Designing a minibinder against an ACT domain-containing protein

The surface this binder covers consists of an exposed beta strand, a neighbouring helix, an acidic turn and a patch of mostly small or nonpolar residues. It belongs to an ACT domain-containing protein from Parapontixanthobacter aurantiacus. All structures and binding outcomes here are predicted, and none has been measured.

The target sequence, possibly one domain of the protein, is: MIAEMAPVLSRTHYVFAETKDDRLLTRAFDQAFAVIREDEATTLVLPIVGAGKLGIDTKELVEFARIILSVHSDLEGVGLTAAVSTELARCGIACNVIAASRHDHIFVPACAAEEAVERLEQLAKDWGRD

The starting minibinder, 66 residues long, is: SKKIPRKKRVVIVREKNGAWVNIALYIGGRWYSTTVFLKKDKFSLEAVEKIVELFAEEVEEYVREN

The binder's first strand pairs with the target's exposed strand: binder Val10, Ile12 and Arg14 form backbone hydrogen bonds with target Arg37, Val35 and Phe33, respectively. Binder Phe43 and Leu45 rest against the target's helix. Each trial edits the best design so far, called the working design, and is compared with it.

Trial 1 is p.Trp20Asp, in the binder's second strand, where tryptophan lies against target Ser101 and hydrogen bonds to it. Predicted affinity increases, and the edit is kept. Aspartate also hydrogen bonds to Ser101, suggesting that a small polar group serves this site without the need for a bulky ring.

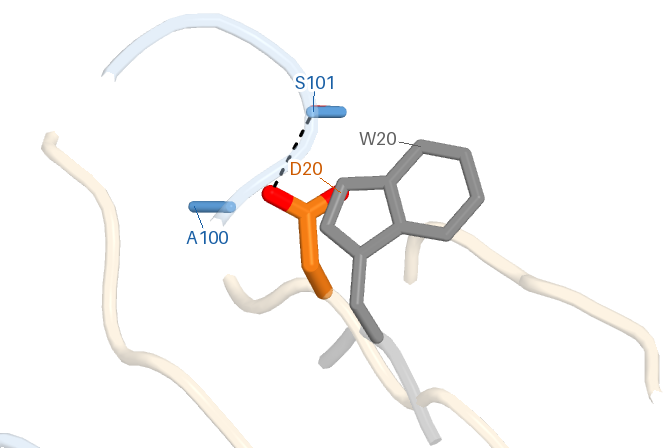
The p.Trp20Asp edit beside target Ala100 and Ser101, with the old side chain gray, the new one orange and target residues blue. These views use one predicted model apiece and draw its polar contacts as dashes; a bond that most other predictions lack is treated as absent in the text.

Trial 2, p.Lys7Asp, replaces a first-strand lysine that only grazes target Asp39. The variant ranks far worse and is dropped. It cannot be placed reliably on the target, so its contacts are unknown, but repulsion from target Glu38, Asp39 and Glu40 is a plausible cause.

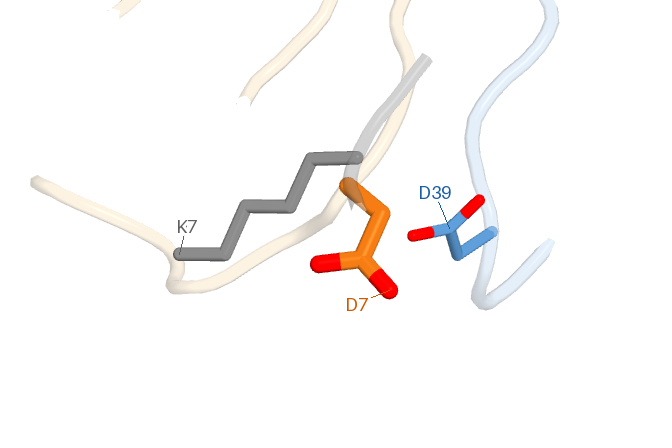
The p.Lys7Asp edit near target Asp39.

Trial 3 is p.Leu45Gln, in the binder's helix, where leucine contacts target Leu25 and Phe29. Predicted affinity is essentially unchanged, and leucine stays. Glutamine loses Leu25 but still meets Phe29, perhaps because its methylene groups offer enough nonpolar surface.

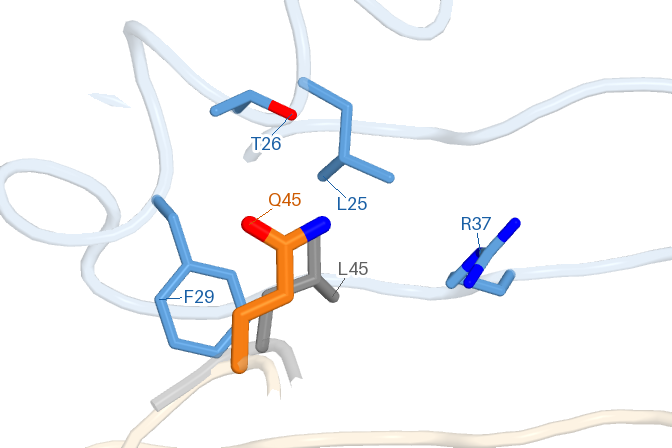
The p.Leu45Gln edit with target Leu25, Thr26, Phe29 and Arg37.

Trial 4 is p.Lys7Asn + p.Val10Phe. The lysine brushes target Asp39, and the valine pairs through its backbone with target Arg37. This is a much poorer predicted binder, and neither edit is kept. No dependable bound arrangement emerges. Lost positive charge or added bulk on the pairing strand could be responsible, and the trial cannot separate them.

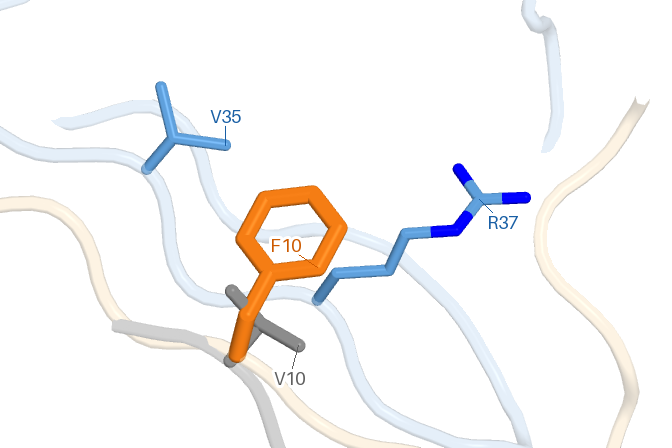
The p.Val10Phe edit with target Val35 and Arg37.

Trial 5, p.Lys7Glu, again changes the lysine at the fringe of target Asp39. The modelled interaction gets much weaker, so lysine remains. The binder's placement is uncertain, but two acids of different length now behave alike, which points to charge more than reach.

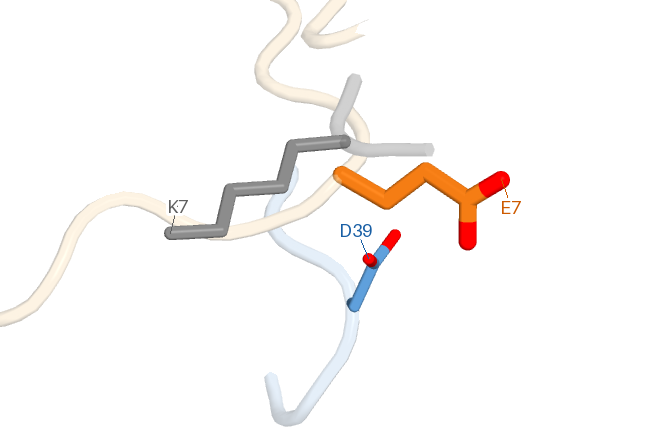
The p.Lys7Glu edit near target Asp39.

Trial 6 is p.Val13Leu + p.Glu15Leu, both in the first strand. The valine nestles among target Phe33, Ile98 and Ala100, while the glutamate lightly touches target Ala100 and His105. The pair ranks worse and is discarded, with no reliable contacts to inspect. Leucine may fit the valine's niche poorly, although either edit could be the cause.

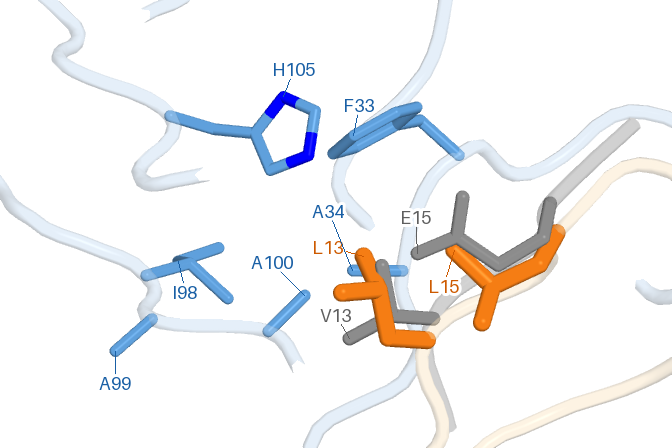
The p.Val13Leu + p.Glu15Leu edits with target Phe33, Ile98, Ala100 and His105.

Trial 7, p.Ile12Leu + p.Val13Thr, changes that same valine and an isoleucine that lies against target Phe29 and Val35. Predicted affinity decreases sharply, and the working design stands. The complex is too uncertain to interpret. Leucine favors strands less than isoleucine does, and threonine brings a hydroxyl into a nonpolar site, so either or both may matter.

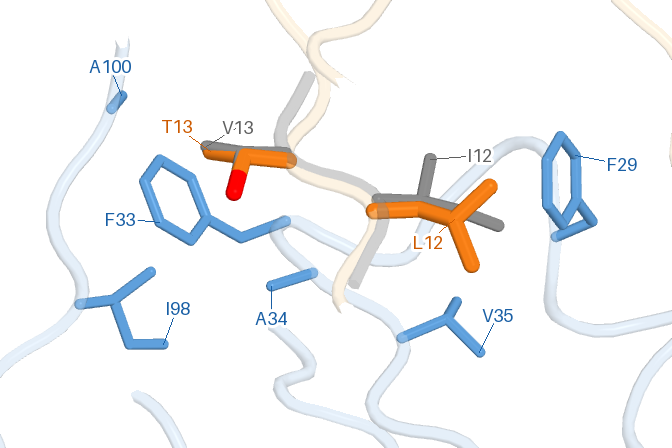
The p.Ile12Leu + p.Val13Thr edits with target Phe29, Phe33, Val35, Ile98 and Ala100.

Trial 8, p.Glu49Asp, shortens a residue in the binder's helix that forms a salt bridge with target Arg37. The variant ranks about the same and is not adopted. Aspartate scarcely reaches Arg37. Elsewhere, binder Arg14 gains packing against target Phe29, and binder Ile12 loses packing against target Val35. The salt bridge seems to contribute little, unless these shifts mask its loss.

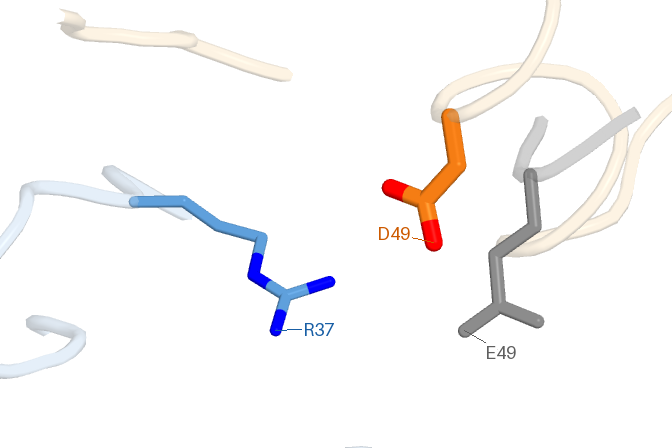
The p.Glu49Asp edit beside target Arg37.

Trial 9 is p.Arg14Trp. Besides pairing with the target strand, this arginine rests on target Asp30 and hydrogen bonds to the backbone of target Phe29 and Ala32. The edit is expected to reduce affinity greatly and is rejected. No trustworthy placement is found. A rigid indole probably cannot reproduce the bonds that a flexible arginine donates to backbone carbonyls.

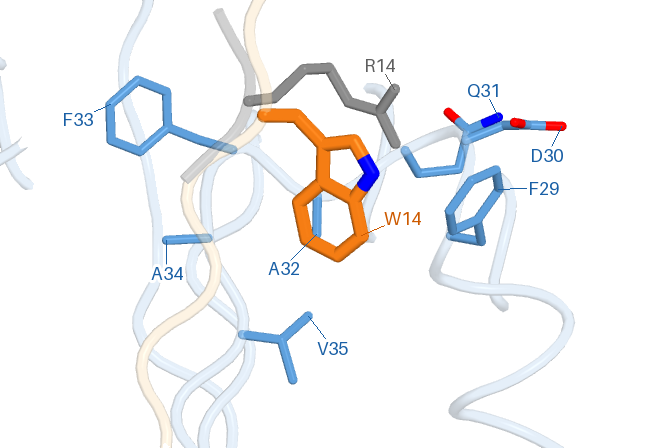
The p.Arg14Trp edit with target Phe29 through Val35.

Trial 10, p.Lys7Arg, returns to the lysine that skims target Asp39. The result is a better predicted binder and becomes the working design. Arginine makes glancing contact with both Asp39 and Glu40 of the target. It retains the positive charge, and its longer reach and broader tip likely suit this acidic turn.

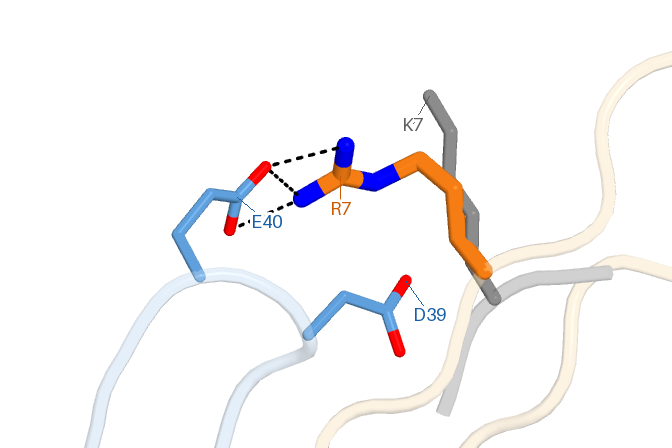
The p.Lys7Arg edit near target Asp39 and Glu40.

Trial 11 is p.Phe43Val, in a binder loop, where the ring leans on target Phe29. The modelled interaction gets stronger, and valine is carried forward. It still contacts Phe29, while binder Glu15 gains packing against target Ala100 and binder Arg14 loses packing against target Phe33. The smaller side chain may let the binder settle differently, though the contacts give no clear explanation.

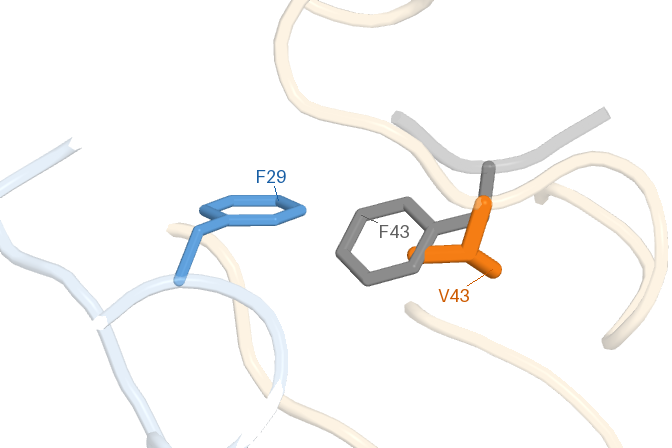
The p.Phe43Val edit beside target Phe29.

Trial 12, p.Arg9Phe, replaces a first-strand arginine that forms a salt bridge with target Glu38. Predicted affinity decreases, so arginine stays. The ring lies against target Ile36 and Glu38, and packing also appears between binder Arg14 and target Phe33 and between binder Leu45 and target Thr26. These additions apparently do not repay the lost charge pairing.

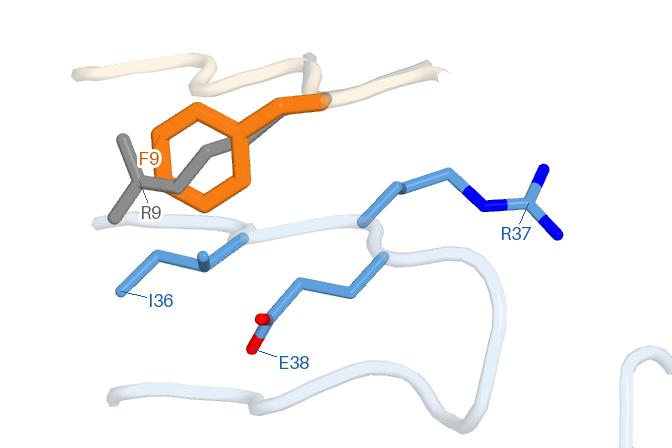
The p.Arg9Phe edit with target Ile36, Arg37 and Glu38.

Trial 13 is p.Asn22Gln + p.Ser44Thr. The asparagine, in the second strand, has no consistent target contact, and the loop serine just brushes target Phe29. Together the edits are expected to enhance affinity, and both enter the working design. Glutamine, longer by a methylene, hydrogen bonds to the backbone of target Ala99, while threonine remains marginal to Phe29. The new bond is a plausible reason, but neither edit is tested alone.

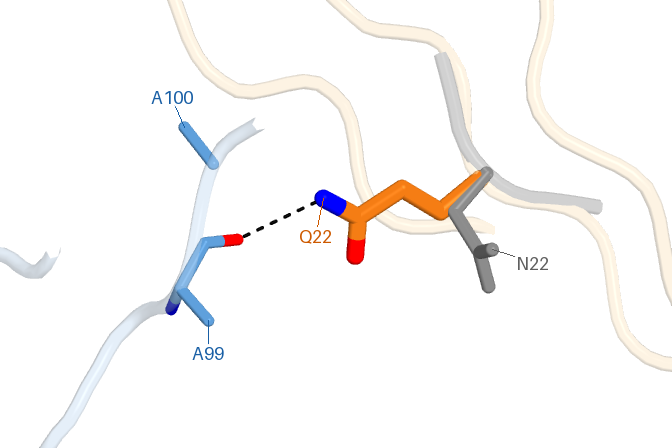
The p.Asn22Gln edit beside target Ala99 and Ala100.

Trial 14, p.Lys16Asp, reverses the charge of a binder loop residue with no lasting hold on the target. The modelled interaction is about as strong as before, and lysine is retained. Aspartate finds no steady partner either, suggesting that charge matters much less away from the interface.

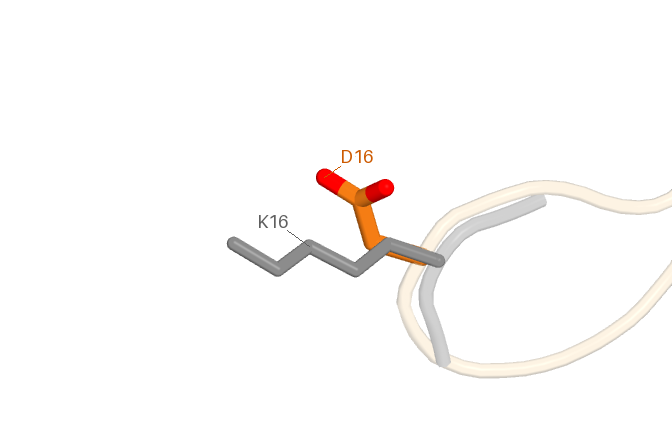
The p.Lys16Asp edit, with no target residue close enough to be drawn.

Trial 15 is p.Val10Tyr, at the valine whose backbone pairs with target Arg37. The variant is a poorer predicted binder and is set aside. Tyrosine preserves the pairing and adds both packing and a hydrogen bond to Arg37, but binder Arg7 loses the salt bridge it makes with target Glu40 in the working design. The large ring may shift the strand, trading a local gain for a loss nearby.

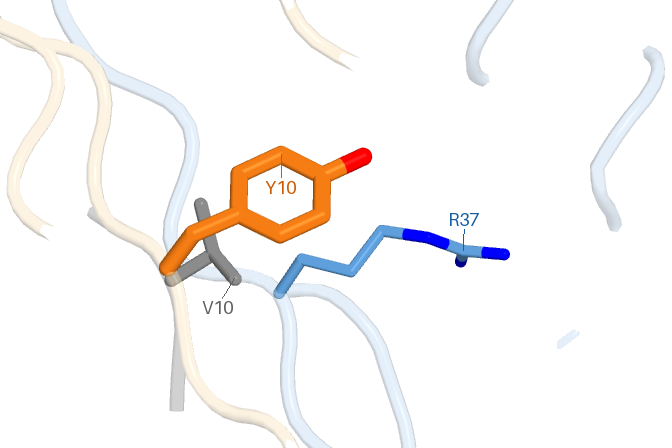
The p.Val10Tyr edit beside target Arg37.

Trial 16, p.Leu45Val, changes the leucine that now spans target Leu25, Thr26 and Phe29. The modelled interaction gets weaker, and leucine remains. Valine reaches only Phe29, and binder Ile12 loses its own contact with that ring. Glutamine also gave up Leu25 without an evident cost, in an earlier working design, so valine's short, branched shape and the disturbance at Ile12 are likelier explanations.

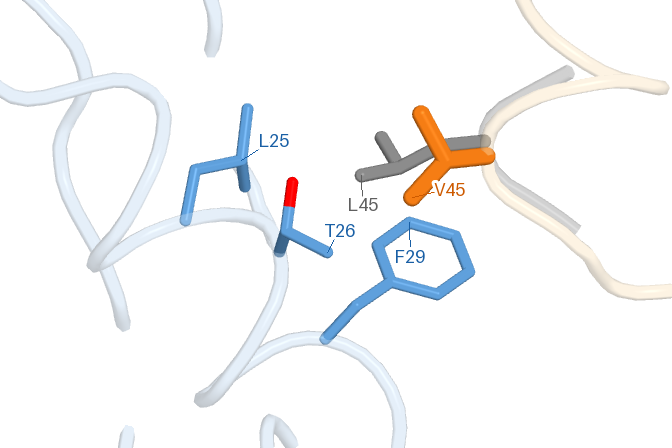
The p.Leu45Val edit with target Leu25, Thr26 and Phe29.

Trial 17, p.Arg14Asn, replaces the arginine that touches target Asp30 and bonds to the backbone of target Phe29 and Ala32. It ranks worse and is not kept. Asparagine preserves the Ala32 bond and the strand pairing with target Phe33 but loses Phe29 and Asp30. Taken with the tryptophan result, this suggests that the site favors a long, flexible, positively charged hydrogen bond donor.

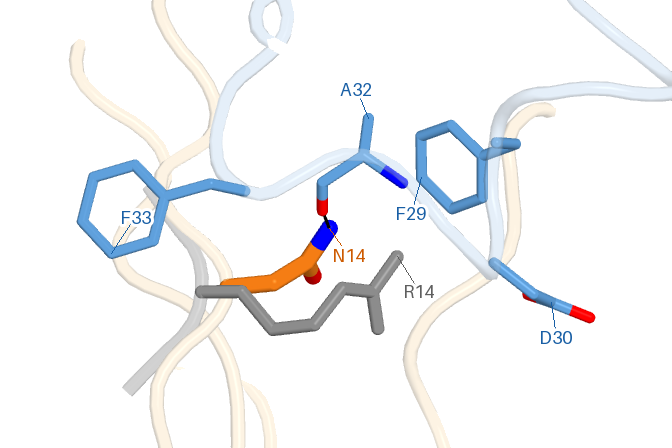
The p.Arg14Asn edit with target Phe29, Asp30, Ala32 and Phe33.

The best design overall comes from trial 13 and carries p.Lys7Arg + p.Trp20Asp + p.Asn22Gln + p.Phe43Val + p.Ser44Thr. It is a far better predicted binder than the start, and its interface is modelled with confidence.

Its sequence is: SKKIPRRKRVVIVREKNGADVQIALYIGGRWYSTTVFLKKDKVTLEAVEKIVELFAEEVEEYVREN

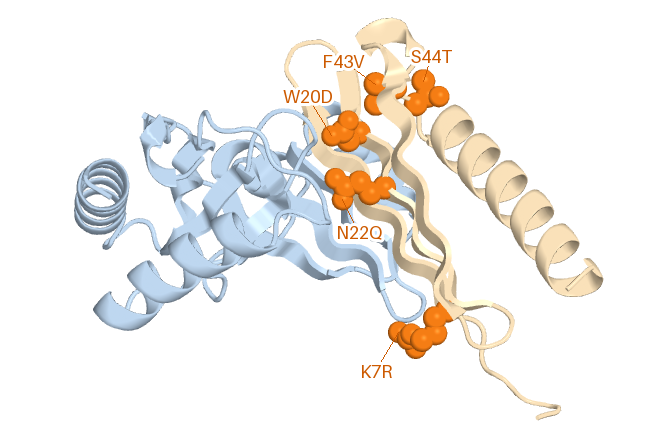
The whole final complex, with the target pale blue, the binder pale orange and side chains that differ from the start as orange spheres.

For this target, the predictions favor a binder strand that pairs through positions 10, 12 and 14 and carries compact, beta-branched nonpolar side chains at 10 through 13. Binder Val11 meets target Ile36, binder Ile12 covers target Phe29 and Val35, and binder Val13 fits among target Phe33, Ile98 and Ala100. Arginines are favored on either side of this stretch, at binder positions 7 and 9 to pair with target Glu40 and Glu38, and at 14 to reach the target backbone at Phe29 and Ala32.

Against the target's helix, the predictions prefer a small nonpolar residue at binder position 43 and a longer side chain, such as leucine, at 45. In the binder's second strand they favor polar partners for target Ser101 and Ala99, namely Asp20 and Gln22, the latter supported only together with Thr44. Binder positions 16 and 49 tolerate the edits tried. The changes to avoid in the binder are an acid at 7, an aromatic ring at 9, 10 or 14, and shortening to asparagine at 14 or valine at 45. Paired edits involving 12, 13 and 15 also lower predicted affinity, even when they look conservative.